# Fitting a Minibinder to DinB

The target is the damage-inducible protein DinB from Spirochaetia, or possibly one domain of it.

Target sequence: MTESLLDYDTWAYNRVKDHTIQLNEEQFNRDLGDGIGSIKEKLKHLNWAEEIWARRIQGEDPGSDVPVADSSEPGSFFEFWDSSRSKNFARLRSELQAEPGRIVRYQNTRGDRFEQPLWQIALHVVNHGTFHRGQLSSMHRRLTGNPMPLDMILYHRS

Starting binder, 65 residues in three helices: SMTPEEQEKMRIFMAAQQALMNAGDKFVEKGIFDEDEAEDVIDRSLQFIIEALGPDFLISLLLAS

Co-folded model of the target and the binder:
């Protein structure tokens, strides 16, 4: 069985979804204090980053205002994100298969210009998701007493 | 499919990734880094490791064959 970082990313996404849709609306939206924010806010950031990068790899210059999930109800929140994520990651996988070394040129929100091969962007997308999902696991433990088991070692056991 | 050597490189890379994520999270918890600084350090560290392992290995790692 062949395993990949993109496959891990999808597995981790679905594991977070499965745990999060069991939260009630108050838990999903609760500001945890100390600048941590809420589960919803962290997940919006992840959806936002995925959307920004999807547009950048297509040659767009999106700024910061892209459509993201925003429902206060967890099920509806993930219904929106499932759709956009499926499309964005199918495109990323297809473009990686065709030309992983393609140079993507983009600007950050400050107007700084960058160029890098598509494979580096794909790595960043996976790393960004993995880092923030680790923080989501800690936030989930504060809400429920239990973390989300997202460690790569658990993925390889399955 | 991946050779046993490629599988071992993948396991070591994923272990390194997890260790860097844990360290980054610790630095944020202690207030030494903010989240953006931690992500940048993690990204740059892993890009360095990938360049040393070769981009052909990374393509296999990202996509699986």
């Amino acid at each position: 069985m062949t395993e990949s970082l993109l496959d891990y990313d999808t597995w981790a996404y679905n594991r977070v979804k499965d745990h999060t849709i069991q939260l009630n609306e108050e838990q999903f939206n609760r500001d945890l204090g100390d600048g941590i924010g809420s589960i919803k806010e962290k997940l919006k950031h992840l959806n936002w980053a995925e959307e920004i990068w999807a547009r950048r790899i297509q040659g767009e210059d999106p700024g910061s205002d892209v459509p993201v999930a925003d429902s206060s109800e967890p099920g509806s929140f993930f219904e929106f994100w499932d759709s956009s994520r499926s499309k964005n990651f199918a495109r990323l996988r297809s473009e990686l298969q065709a030309e992983p070394g393609r140079i993507v040129r983009y600007q950050n929100t400050r107007g700084d210009r960058f160029e890098q091969p598509l494979w580096q962007i794909a790595l960043h997308v996976v790393n960004h998701g993995t880092f923030h999902r680790g923080q989501l696991s800690s936030m989930h433990r504060r809400l429920t007493g239990n973390p989300m088991p997202l460690d790569m070692i658990l993925y390889h056991r399955s | 499919s991946m050779t046993p050597e490629e599988q071992e490189k993948m396991r070591i890379f994923m272990a390194a990734q997890q260790a860097l994520m844990n360290a980054g999270d610790k630095f944020v918890e202690k207030g030494i880094f903010d989240e953006d600084e931690a992500e940048d350090v993690i990204d740059r560290s892993l890009q360095f490791i990938i360049e040393a392992l070769g981009p052909d290995f990374l393509i296999s790692l990202l996509l699986a064959s």

The site is mostly helical. One stretch of the target presents the aromatic rings of Trp119 and Phe131 alongside polar groups such as His124, Asn127, His132 and Gln135. The binder also reaches the target's N-terminal segment around Leu5 and a patch around Leu96.

All structures and binding effects described here are computed rather than measured. Each step makes one replacement in the working design, the best binder so far.

## 1. E35D

Could E35D give the binder a tighter hold on the target? Yes, a tighter hold is predicted. In the binder's second helix, Glu35 forms a salt bridge with the target's Lys42. The shorter Asp35 gives that up, but keeps the Phe131 packing and the Gln135 hydrogen bond, and adds contact with His132. Elsewhere, binder Leu62 reaches target Leu96. A close fit may matter more here than the salt bridge. E35D enters the working design.

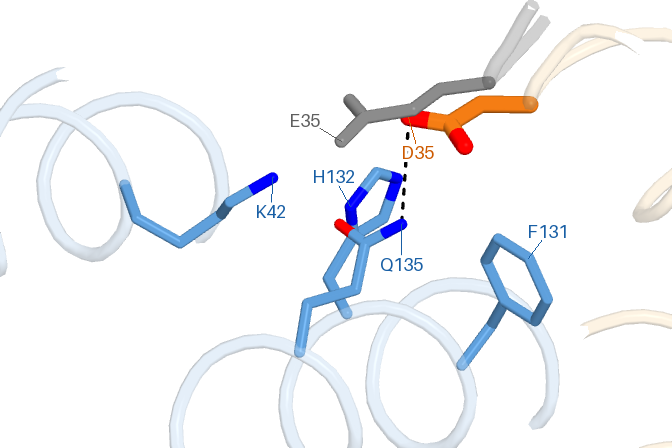
E35D, with the old side chain in gray, the new one in orange, and target Lys42, Phe131, His132 and Gln135 in blue. Throughout, dashed lines are the polar contacts of just the one model drawn; the description keeps to bonds found in a majority of the models.

## 2. Q47A

Does Q47A make the design bind better? No, it is expected to bind worse. Gln47, in the second helix, rests against the target's Trp119 and Gln120. Alanine touches only Trp119, probably being too short to span both, so Gln47 stays.

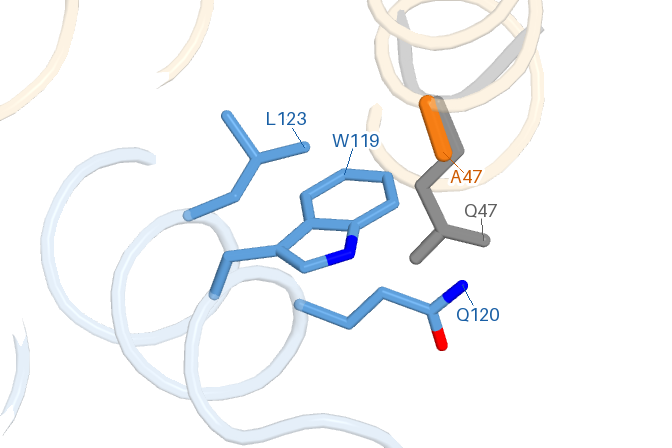
Q47A beside target Trp119, Gln120 and Leu123.

## 3. M21S

Tighter or looser binding after M21S? Looser, by prediction. From the first helix, Met21 lies across the target's Asn127, Thr130 and Phe131, whereas small, polar serine reaches only Phe131. New contacts elsewhere apparently fail to repay the lost packing, and methionine remains.

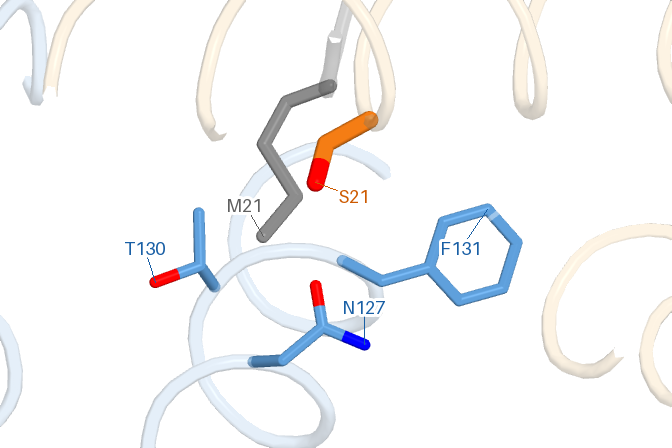
M21S beside target Asn127, Thr130 and Phe131.

## 4. L58F

Could L58F strengthen the hold? No, the modelled hold is far looser. Leu58, in the third helix, leans on the target's Trp119. Phenylalanine reaches Leu123 as well, but the binder shifts, and its Glu39 trades a hydrogen bond to target His132 for one to His128. The ring may be too bulky for this spot, and it is set aside.

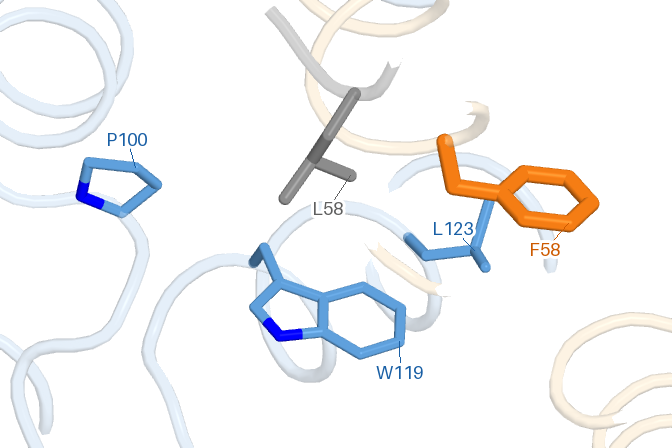
L58F near target Pro100, Trp119 and Leu123.

## 5. D35Q

Does D35Q improve binding? No, predicted binding falls. Glutamine still hydrogen-bonds to the target's Gln135, but loses aspartate's packing against Phe131 and His132. Glutamate and glutamine both trail aspartate, which suggests that short length is what suits this position. Asp35 stays.

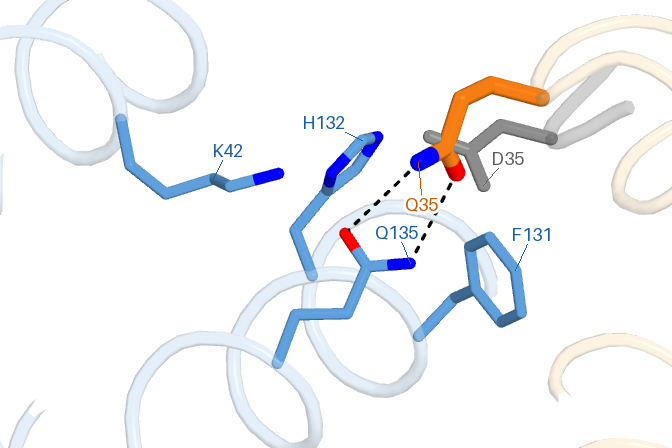
D35Q among target Lys42, Phe131, His132 and Gln135.

## 6. F13L

Is binding tighter or looser with F13L? Far looser, in the computed complex. Phe13, in the first helix, touches the target's Leu5, while leucine finds no lasting partner. Being hydrophobic seems insufficient without the ring's reach, so the working design keeps Phe13.

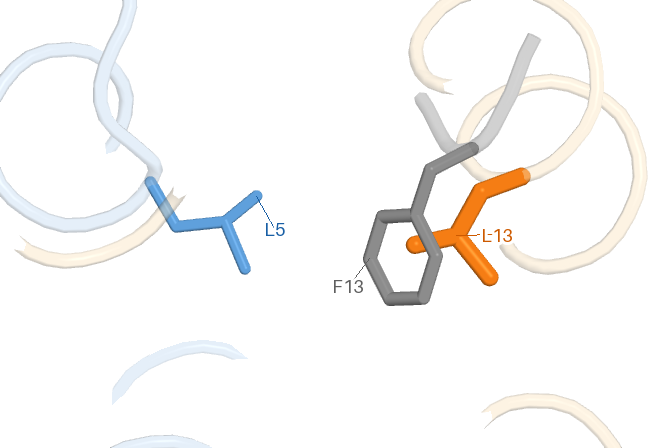
F13L near target Leu5.

## 7. M21Q

Could M21Q tighten the grip? No, a much weaker grip is predicted. Glutamine is about as long as methionine, yet like serine it keeps only the target's Phe131, losing Asn127 and Thr130. Binder Asp43 and Gln47 lose packing too. The two polar replacements together suggest a need for nonpolar surface, and Met21 remains.

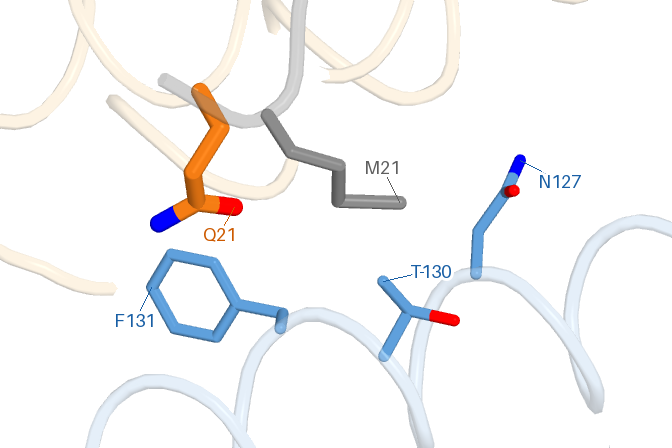
M21Q beside target Asn127, Thr130 and Phe131.

## 8. G24L

Does G24L help the design bind? No, computed binding stays about the same. Glycine and leucine alike only graze the target's Phe131 from the first helix. Binder Asp25 gains a hydrogen bond to target Ser138 while binder Asp35 loses packing, so the changes may cancel. The replacement is not kept.

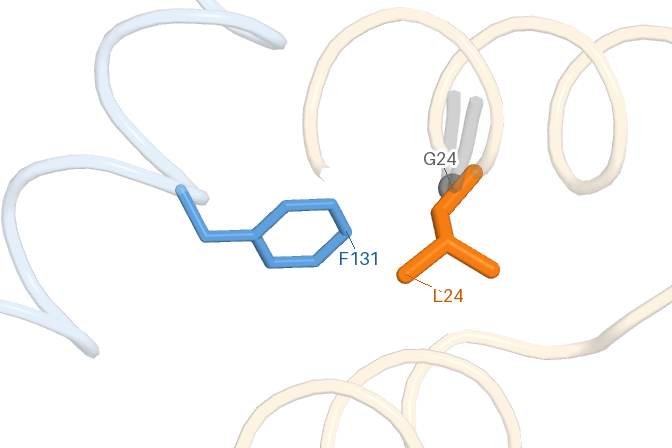
G24L near target Phe131, with the old binder laid onto the new pose.

## 9. L58I

Tighter or looser after L58I? The prediction is looser. Isoleucine meets the target's Trp119 as leucine does, but binder Asp43 loses its His124 packing and its hydrogen bond to Asn127. Branching close to the backbone may disturb how the helices sit on the target. Isoleucine is dropped.

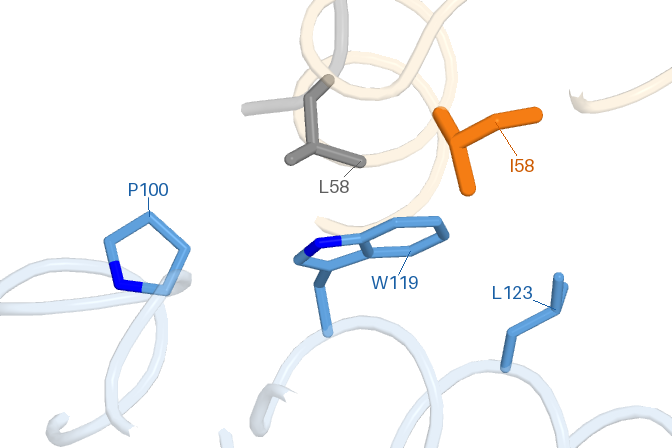
L58I near target Pro100, Trp119 and Leu123.

## 10. E51K

Could E51K give a firmer hold? No, the expected hold is similar. Both side chains reach from the second helix to the target's Trp119. Since reversing the charge changes little, the contact probably relies on their carbon stems. Glu51 stays.

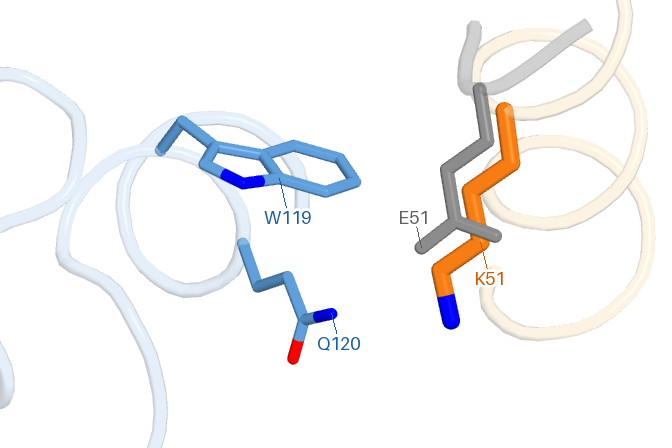
E51K beside target Trp119 and Gln120.

## 11. L61N

Does L61N make binding stronger? No, it is predicted to be far weaker. Leu61, in the third helix, packs against the target's Leu5, and their backbones share a hydrogen bond. Asparagine hydrogen-bonds to the backbone of target Glu3 and Leu5 and touches Ser4, but the leucine-to-leucine packing disappears. Hydrogen bonds must compete with water, and here they seem a poor exchange. Leu61 is retained.

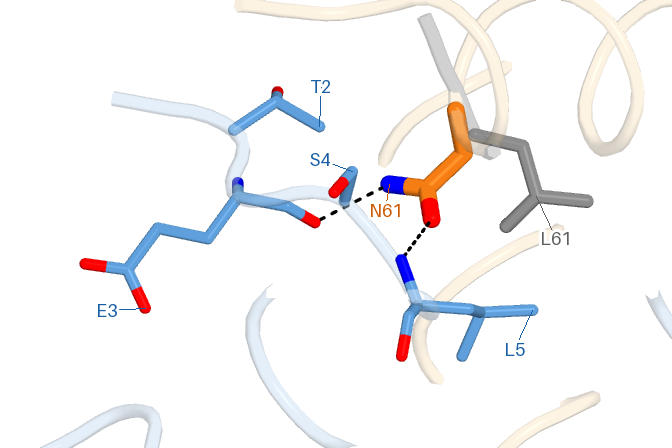
L61N along target Thr2, Glu3, Ser4 and Leu5.

## 12. D43G

Is the hold tighter or looser after D43G? Far looser, as modelled. From the second helix, Asp43 hydrogen-bonds to the target's His124 and Asn127. The glycine variant cannot be placed reliably on the target, so its contacts are unknown. Lost hydrogen bonds and a more flexible helix are both plausible causes. Asp43 stays.

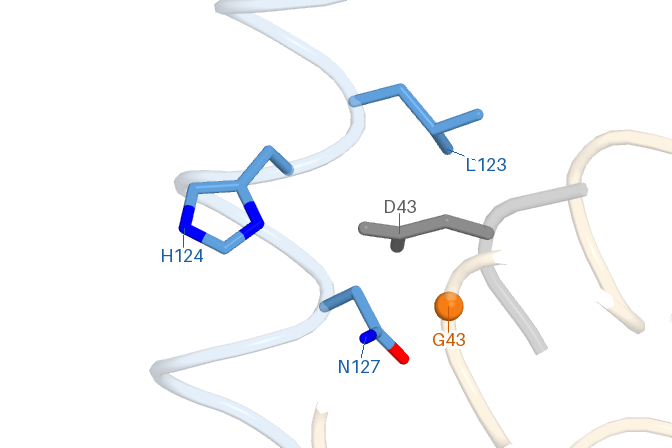
D43G with target Leu123, His124 and Asn127.

## 13. L63M

Could L63M secure a tighter hold? No, the computed hold loosens. In the binder's closing loop, Leu63 touches the target's Arg93, Leu96 and Gln97. Methionine keeps the latter two, and binder Leu62 loses its contact with Leu96. A flexible chain may fill this patch less snugly, and it is not adopted.

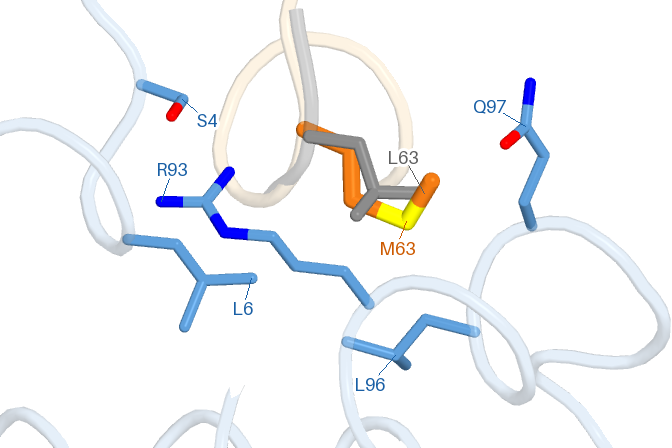
L63M near target Arg93, Leu96 and Gln97.

## 14. L62V

Does the design bind better with L62V? No, worse binding is predicted. Leu62, ending the third helix, bridges the target's Leu96 and Trp119 and makes a backbone hydrogen bond to Ser4. Valine retains only Leu96 and looks too short for the gap, so Leu62 remains.

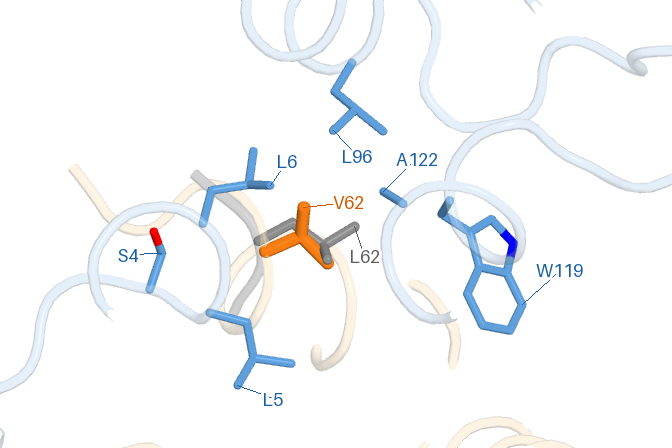
L62V among target Ser4, Leu5, Leu96, Trp119 and Ala122.

## 15. E39Q

Tighter or looser with E39Q? Looser, the prediction says. Glu39, in the second helix, rests on the target's Phe131 and hydrogen-bonds to His132. Neutral glutamine lies against Asn127 and His128 instead, without that bond. The carboxylate is probably the better partner for His132, and Glu39 stays.

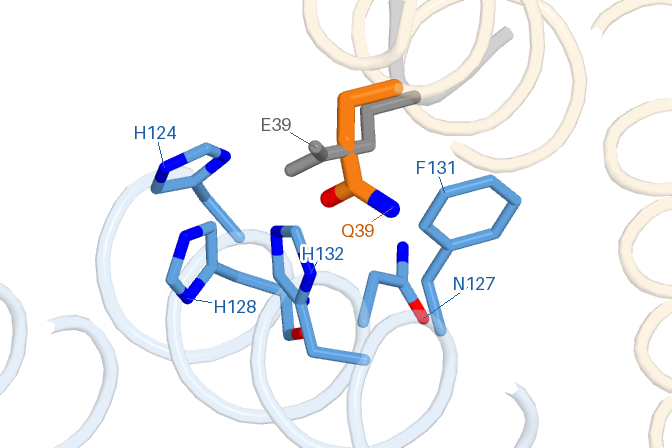
E39Q among target Asn127, His128, Phe131 and His132.

## 16. L63F

Could L63F tighten the binder's hold? Yes, the modelled hold is tighter. Like methionine, phenylalanine keeps the target's Leu96 and Gln97 and loses Arg93. Other contacts lapse too, including binder Ile59 against target Pro100, so the contacts alone do not explain the gain. A broad, rigid ring may cover the patch better. L63F joins E35D in the working design.

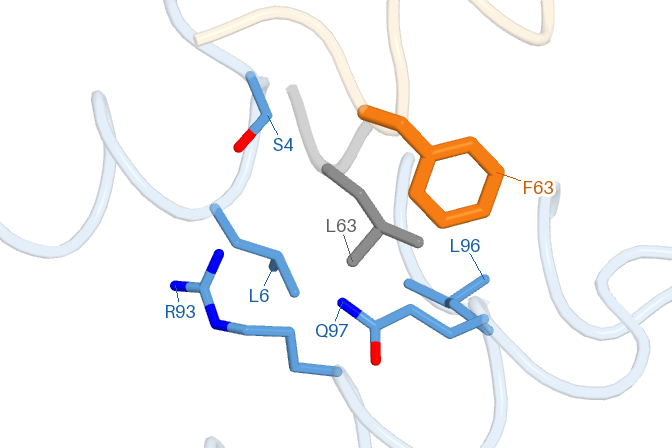
L63F near target Arg93, Leu96 and Gln97.

## 17. L58A

Does L58A make the design bind better? Yes, predicted binding rises greatly. Alanine keeps leucine's contact with the target's Trp119, and the binder settles into a new position. Its Phe13 gains packing against target Leu5, its Gln18 hydrogen-bonds to Asp151, and its Gln17 moves a hydrogen bond from Asn127 to Thr130. Binder Met21 leaves Asn127 and Phe131.

Leucine, isoleucine and phenylalanine all bring more bulk here, so a small side chain plausibly lets the whole bundle seat better. L58A, tested only with Asp35 and Phe63 present, is kept.

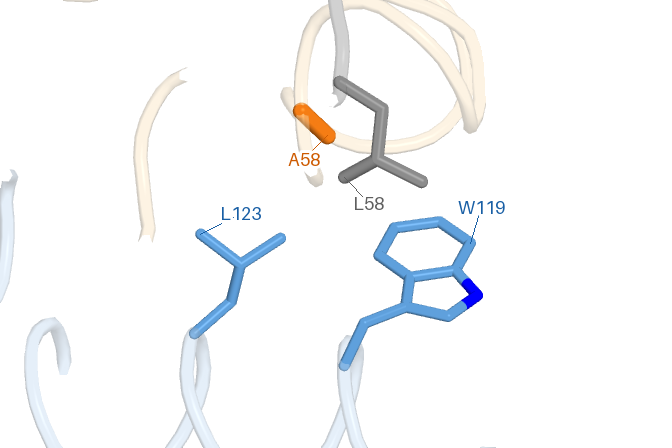
L58A beside target Trp119 and Leu123.

## What DinB asks of a binder

The best design is E35D/L58A/L63F, predicted to bind far better than the start, with a confidently modelled interface.

Final sequence: SMTPEEQEKMRIFMAAQQALMNAGDKFVEKGIFDDDEAEDVIDRSLQFIIEALGPDFAISLLFAS

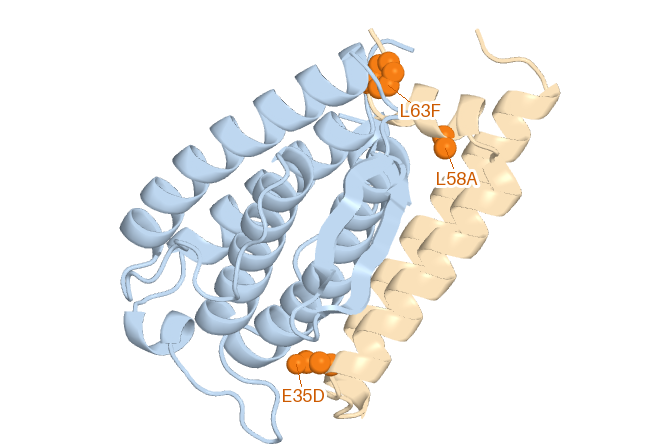
The final complex, with the target in pale blue, the binder in pale orange, and the E35D/L58A/L63F side chains as orange spheres.

The predictions favor a carefully sized hydrophobic surface at the binder's C-terminal end: small Ala58 against target Trp119, leucine at 61 beside the target's N-terminus, leucine at 62 spanning Leu96 and Trp119, and aromatic Phe63 on Leu96, Gln97 and Pro100.

In the first helix, they favor an aromatic ring at 13 and a long nonpolar chain at 21. In the final pose, binder Gln17 and Gln18 supply hydrogen bonds, and Asp25 forms a salt bridge with target Arg141. Binder Leu20, Phe27, Val41 and Ile42 gather around target Phe131.

In the second helix, the predictions favor acidic Asp35, Glu39 and Asp43, and glutamine over alanine at 47. These preferences come from before the binder's last shift, and none of those residues is among the final contacts, so they may not carry over.

The predictions argue against bulk at 58, polar side chains at 21 or 61, shorter ones at 13 or 62, methionine at 63 and glycine at 43.